A Minibinder for a Transcriptional Antiterminator from Chitinibacteraceae

The target is a transcriptional antiterminator from Chitinibacteraceae, possibly a single domain of it: MTDYSPISCELHDYLEIACMHRYPLLVERREAPDCLGVALDVFGRHGGEYLRLSTRDGVLDVRLDNLVAITPTEEQARFGRVEYRI
The starting design is a 78-residue minibinder: SEEEGVRRFAARVLAMLKEALRRAERYGLDPEDRRRLRALIRAIERGEYSEQSLLRAKHLARRILMDVEYIEQELAAQ

The predicted pose of the binder on its target:
Amino acid sequence: MTDYSPISCELHDYLEIACMHRYPLLVERREAPDCLGVALDVFGRHGGEYLRLSTRDGVLDVRLDNLVAITPTEEQARFGRVEYRI
Amino acid sequence: SEEEGVRRFAARVLAMLKEALRRAERYGLDPEDRRRLRALIRAIERGEYSEQSLLRAKHLARRILMDVEYIEQELAAQ
Repeated sequence: MTDYSPISCELHDYLEIACMHRYPLLVERREAPDCLGVALDVFGRHGGEYLRLSTRDGVLDVRLDNLVAITPTEEQARFGRVEYRI
Repeated sequence: SEEEGVRRFAARVLAMLKEALRRAERYGLDPEDRRRLRALIRAIERGEYSEQSLLRAKHLARRILMDVEYIEQELAAQ
């Protein structure tokens, strides 16, 4: 079982805002290719917290400690690229 | 729409607040936190919320659920 360290409230808020407005996101991940998907939900499970994306290949759940950055691709988005971890 | 997104988020936050309250009452956690949870639940049920107030409410629920999870882990280790 891999320990999960919660991300800050500020970083968590960006994910919630993206879900509220259904932003399409470019998602940069640790040890995985970048992916493009619409933010659907942020939720917790016993083992961590996840961002649910609707991608071309279906629904993808990304654990928040694997996020490197998110970037909304919508011109009118309220924020640009947000860095999570390296 | 923007309003639909906020309403959808409100429904999710409401569910999370109710779960947090149920667990906080079960374990007898901080009465002030329980009072805040009840007030937020009532406000959201009445449609009295904004994007900002919902984000704050979620952080309260998130912290309380993390506290509960720690307690449950300690009990399971006994």
The structures here, and every change in binding, come from computation; none has been measured.

Which direction does the predicted affinity for the target move with leucine 55 to histidine, a swap on helix 3 of the starting design?

Prediction: Downward. Leu55 packs on the target's Asp13, Glu16 and Met20. His55 keeps Asp13, now with a hydrogen bond, but loses the other two. Nearby, the binder's Lys58 trades Glu16 for Asp13 and His12, and Arg12 no longer packs on Asp41. A likely reason is that histidine, being more polar than leucine, is a poorer partner for the greasy Met20. The starting design remains the running best.

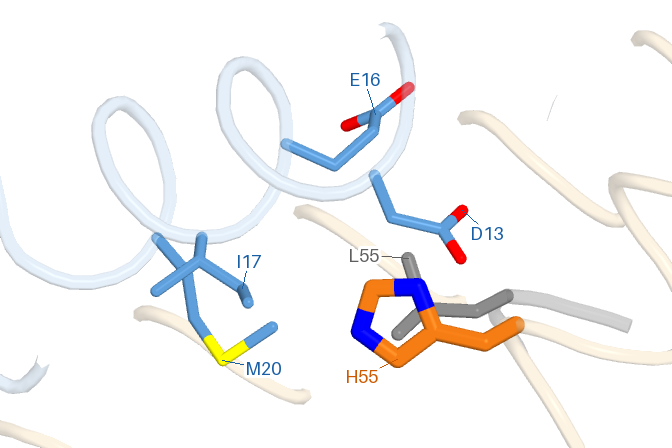
Leucine 55 to histidine, old side chain gray and new one orange, with the target's Asp13, Glu16, Ile17 and Met20 in blue. Each close-up shows one of several predicted models, with close polar atoms joined by dashes; the text counts only contacts that most of the models share.

Judge the arginine 62 to glutamate mutant, also on helix 3: does predicted binding to the target drop?

Prediction: Yes, it drops. Arg62 hydrogen-bonds to the backbone of the target's Ile7, packs on His12 and forms a salt bridge with Glu49. Glu62 has none of these and instead sits near Glu16, another negative charge. The whole binder shifts in the model, and Phe9, Arg12 and His59 each lose a contact. Reversing the charge beside acidic target residues probably accounts for much of this. The starting design still stands.

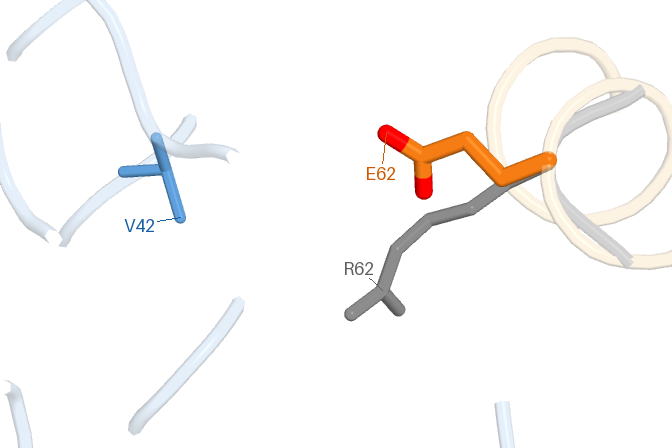
Arginine 62 to glutamate, with the old binder laid onto the new pose and the target's Val42 drawn.

Does the methionine 66 to valine mutant, changed further along helix 3, show enhanced predicted affinity over the running best?

Prediction: No, diminished. Met66 packs on the target's Pro6, while Val66 has no steady contact with the target at all. Valine is the shorter side chain, so it may simply fail to reach. The swap is dropped.

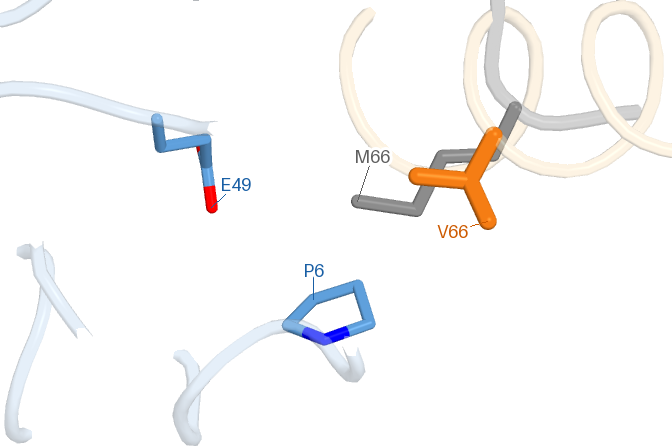
Methionine 66 to valine, with the target's Pro6 and Glu49 drawn.

Does the arginine 12 to lysine mutant, on helix 1, bind the target less well than the running best, as predicted?

Prediction: No, it binds much better. Arg12 packs on the target's Asp41 and forms a salt bridge with it. Lys12 keeps that salt bridge, adds one with Glu16, and hydrogen-bonds to the backbone of Val42. Lys58 shifts its own salt bridge from Glu16 to Asp13 and picks up a hydrogen bond to His12. The positive charge is the same before and after, so the gain may come from lysine sharing it between two acidic residues. Lysine 12 is carried forward, and this mutant becomes the running best.

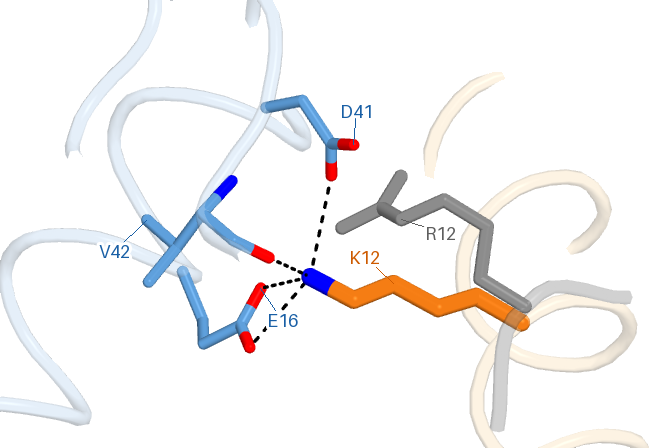
Arginine 12 to lysine, with the target's Glu16, Asp41 and Val42 drawn.

I wonder if you could help me understand the effect of arginine 36 to glutamate, on helix 2, on how well the binder is predicted to recognise the target.

Prediction: Recognition looks essentially the same. Neither Arg36 nor Glu36 has a steady contact with the target. Even a full reversal of charge seems to matter little here, presumably because the position lies away from the interface. Arginine stays.

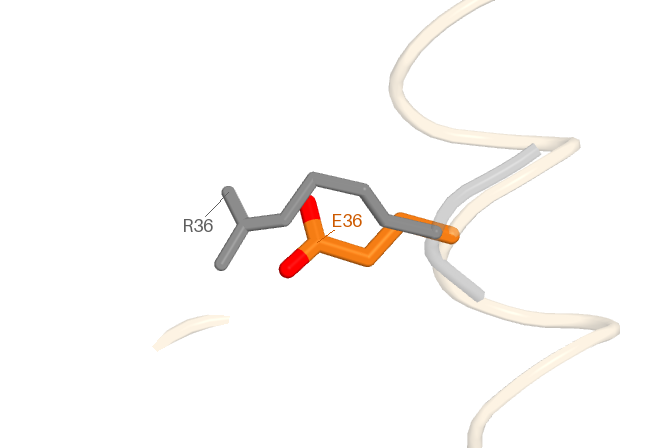
Arginine 36 to glutamate, with no target residue close enough to be drawn.

Which direction does the predicted affinity move with histidine 59 to asparagine, on helix 3?

Prediction: Upward, by a plain margin. His59 packs on the target's Cys9 and Asp13 and hydrogen-bonds to Asp13. Asn59 keeps the hydrogen bond and the packing on Cys9, but not the packing on Asp13. Its own contacts therefore don't explain the gain. Elsewhere Val6 now packs on Met20 and Leu55 on Ile17, so the smaller side chain may let its neighbours settle better. Asparagine 59 joins lysine 12 in the new running best.

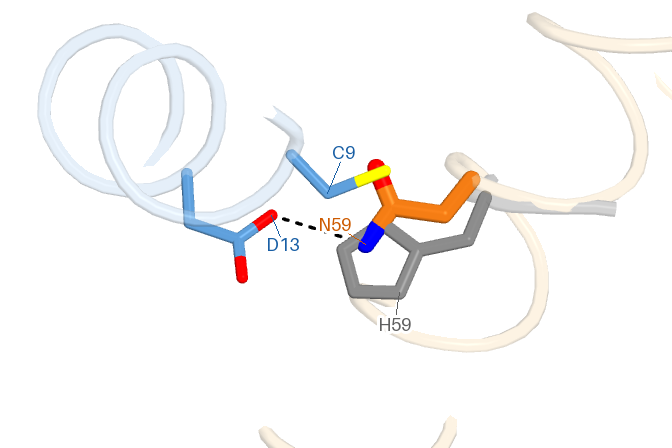
Histidine 59 to asparagine, with the target's Cys9 and Asp13 drawn.

Judge the phenylalanine 9 to arginine mutant, on helix 1: does predicted binding to the target drop?

Prediction: Yes, it drops a long way. Phe9 packs on the target's Glu16 and Met20. Arg9 looks busy by comparison: it forms salt bridges with Glu16 and Asp41, hydrogen-bonds to the backbone of Val42, and packs on Cys19 and Met20. Yet Lys12 loses its links to Glu16 and Val42, and Val6 leaves Met20. The new arginine seems to duplicate work lysine 12 was already doing, at the cost of an aromatic side chain. Phenylalanine stays.

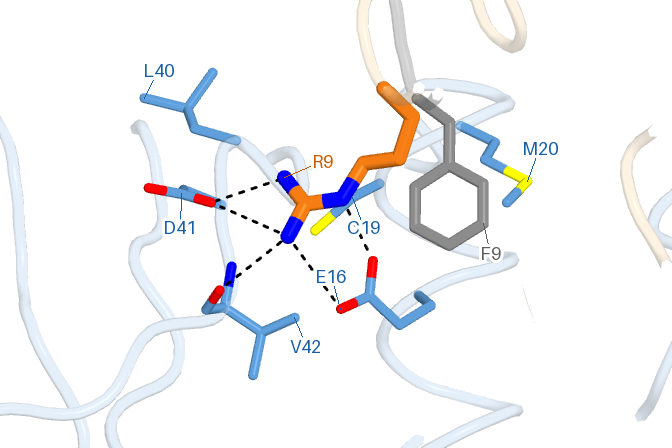
Phenylalanine 9 to arginine, with the target's Glu16, Cys19, Met20, Leu40, Asp41 and Val42 drawn.

Does the lysine 12 to isoleucine mutant show enhanced predicted affinity over the running best?

Prediction: No, greatly diminished. Lys12 holds Glu16 and Asp41 through salt bridges and the backbone of Val42 through a hydrogen bond. Ile12 has only a faint touch on the target's Arg22. Some contacts appear elsewhere, including a salt bridge from the binder's Arg56 to Asp13, but Val6, Arg8 and Phe9 each lose one. An uncharged side chain cannot answer two acidic residues, which is the probable cause. Lysine stays.

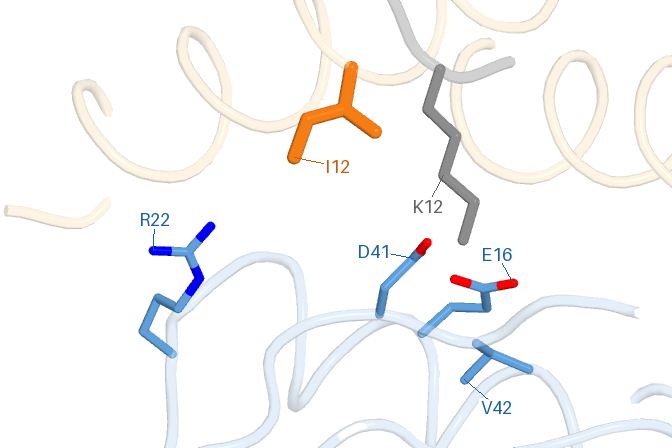
Lysine 12 to isoleucine, with the target's Glu16, Arg22, Asp41 and Val42 drawn.

Does the isoleucine 44 to valine mutant, on helix 2, bind the target less well than the running best, as predicted?

Prediction: No, just as well. Neither side chain has a steady contact with the target, and the two are alike in being greasy and similar in size. Little change is what one would expect from so mild a swap away from the interface. Isoleucine stays.

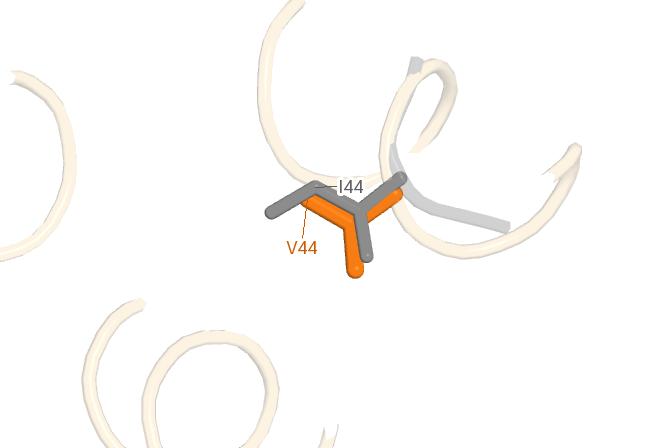
Isoleucine 44 to valine, with no target residue close enough to be drawn.

I wonder if you could help me understand the effect of methionine 66 to lysine, on helix 3, on how well the binder is predicted to recognise the target.

Prediction: Recognition looks essentially the same. In the running best, Met66 packs on the target's Pro6 and Glu49. Lys66 keeps Pro6 but not Glu49, and no salt bridge forms with that acid. Glu69 also loses its hydrogen bond to the backbone of Gly47. Holding on to Pro6 may be enough at this position. Methionine stays.

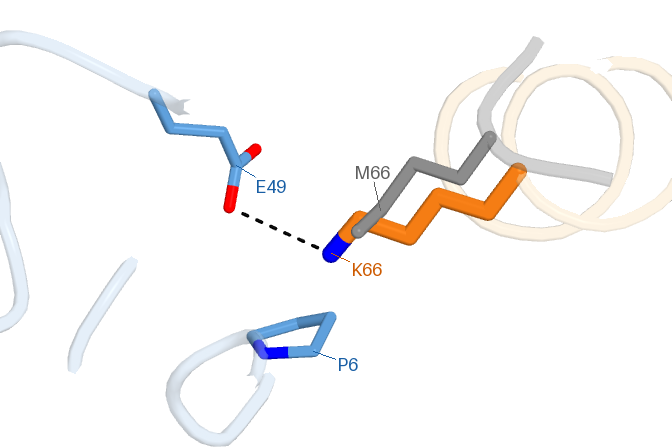
Methionine 66 to lysine, with the target's Pro6 and Glu49 drawn.

Which direction does the predicted affinity move with arginine 62 to histidine?

Prediction: Downward. Arg62 now hydrogen-bonds to both His12 and the backbone of Ile7, and keeps its salt bridge with Glu49. His62 holds only Glu49, by a hydrogen bond and packing. Histidine is smaller than arginine and less reliably charged, so it probably cannot serve all three partners. Arginine stays.

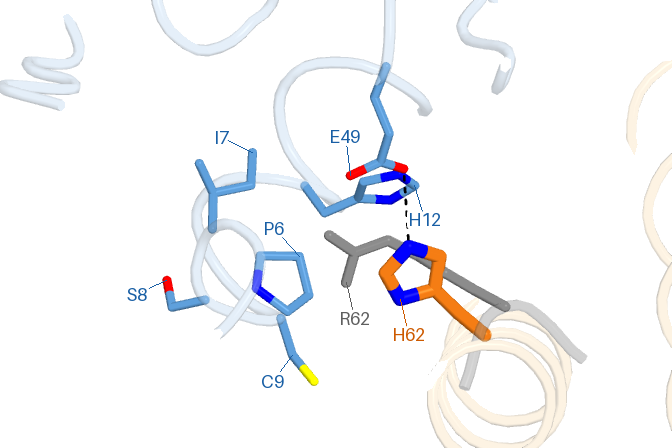
Arginine 62 to histidine, with the target's Pro6, Ile7, Ser8, Cys9, His12 and Glu49 drawn.

Judge the glutamate 69 to glycine mutant, near the far end of helix 3: does predicted binding to the target drop?

Prediction: No, it holds steady. Glu69 packs on the target's His46 and hydrogen-bonds to the backbone of Gly47. Gly69, with no side chain to offer, has no steady contact. Losing both without a clear penalty suggests that they add little to the predicted binding. Glutamate stays.

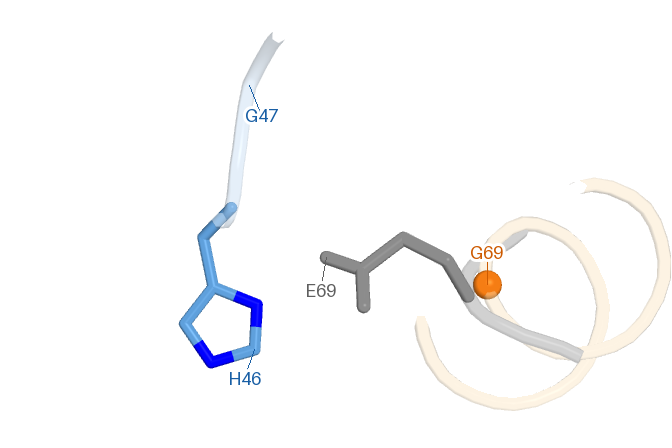
Glutamate 69 to glycine, with the target's His46 and Gly47 drawn.

Does the arginine 62 to leucine mutant show enhanced predicted affinity over the running best?

Prediction: No, diminished. The hydrogen bonds to His12 and the backbone of Ile7 go, as does the salt bridge with Glu49. Leu62 merely grazes the target's Tyr4 and His12, and Met66 loses its packing on Pro6. A greasy side chain can neither pair with Glu49 nor replace those hydrogen bonds, which fits the loss. Arginine stays.

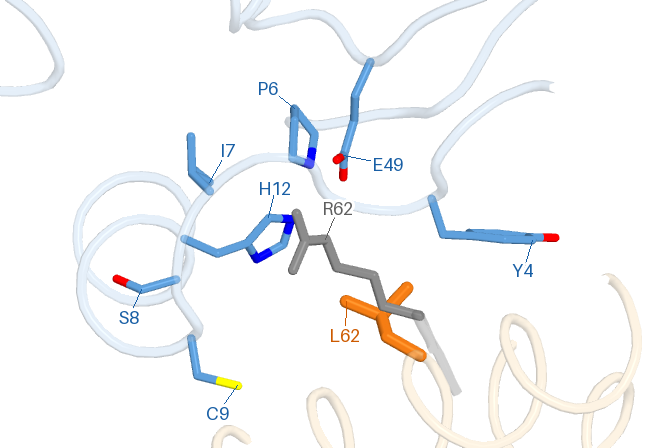
Arginine 62 to leucine, with the target's Tyr4, Pro6, Ile7, Ser8, Cys9, His12 and Glu49 drawn.

Does the glutamine 73 to glutamate mutant, close to the end of helix 3, bind the target less well than the running best, as predicted?

Prediction: No, just as well. Gln73 makes only slight contact with the target's His46 and Gly47, and Glu73 has no steady contact. With so little there to begin with, the added negative charge appears to have little to act on. Glutamine stays.

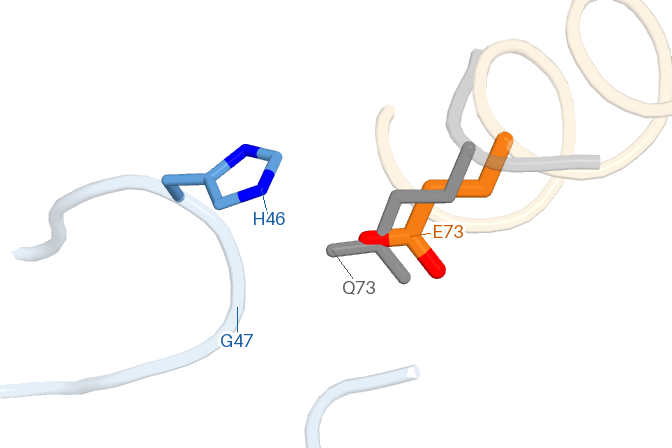
Glutamine 73 to glutamate, with the target's His46 and Gly47 drawn.

I wonder if you could help me understand the effect of methionine 66 to isoleucine on how well the binder is predicted to recognise the target.

Prediction: Recognition looks essentially the same. Ile66 still packs on the target's Pro6, though it gives up Glu49. Both side chains are greasy, so the contact with proline can plausibly survive the change of shape. Methionine stays.

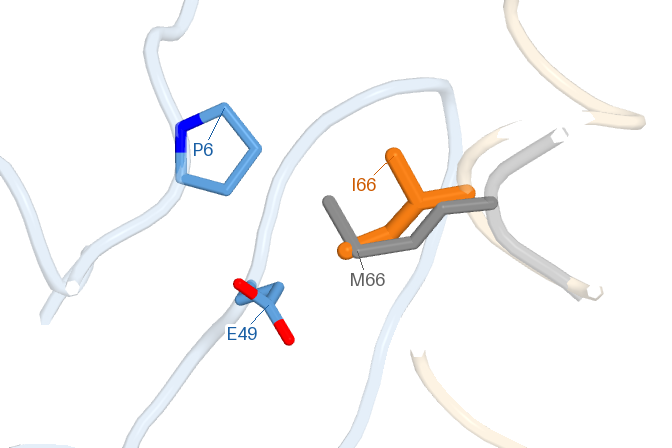
Methionine 66 to isoleucine, with the target's Pro6 and Glu49 drawn.

Which direction does the predicted affinity move with glutamine 73 to methionine?

Prediction: Nowhere; it stays put. Gln73's light touch on His46 and Gly47 gives way to packing between Met73 and the target's Met1. That is a greasy pair, but one contact at the edge of the interface may be too little to register. Glutamine stays.

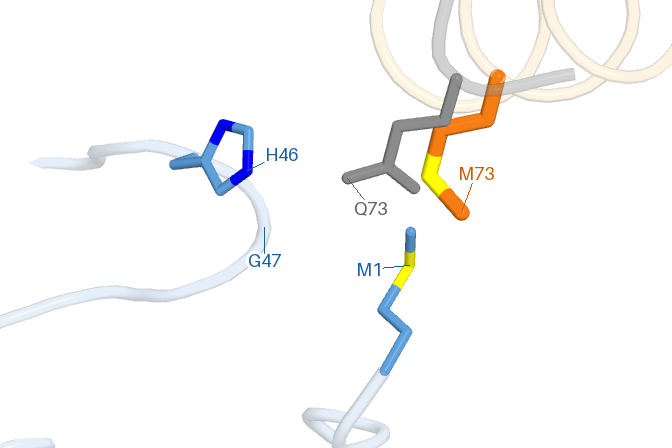
Glutamine 73 to methionine, with the target's Met1, His46 and Gly47 drawn.

Which design is the overall best?

Prediction: The one carrying lysine 12 and asparagine 59, expected to bind far better than the starting design. Its sequence is: SEEEGVRRFAAKVLAMLKEALRRAERYGLDPEDRRRLRALIRAIERGEYSEQSLLRAKNLARRILMDVEYIEQELAAQ

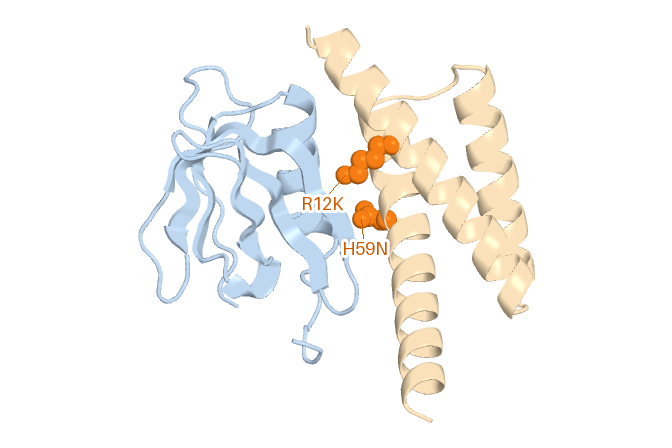
The whole final complex, target pale blue and binder pale orange, with the side chains that differ from the start as orange spheres.

What does this target want from a binder?

Prediction: Above all, a positive charge at position 12, facing Glu16 and Asp41. Lysine is favored over arginine there, and greasy isoleucine is strongly disfavored. Position 62 wants arginine, which reaches Ile7, His12 and Glu49 together; glutamate, histidine and leucine are all predicted to be worse. Around Met20, the predictions favor keeping phenylalanine at 9 and leucine at 55, and avoiding arginine at the first and histidine at the second. Position 59 suits a small polar side chain that can hydrogen-bond to Asp13, with asparagine preferred to histidine, though the contacts only partly show why.

Position 66 needs something that keeps touching Pro6. Methionine, lysine and isoleucine all do so and score alike, while valine loses the contact and does worse, though it was tried only in the starting design. Positions 69 and 73 touch the target yet tolerate the swaps tried, and 36 and 44 make no steady contact, so none of these four looks like a promising place to seek stronger predicted binding.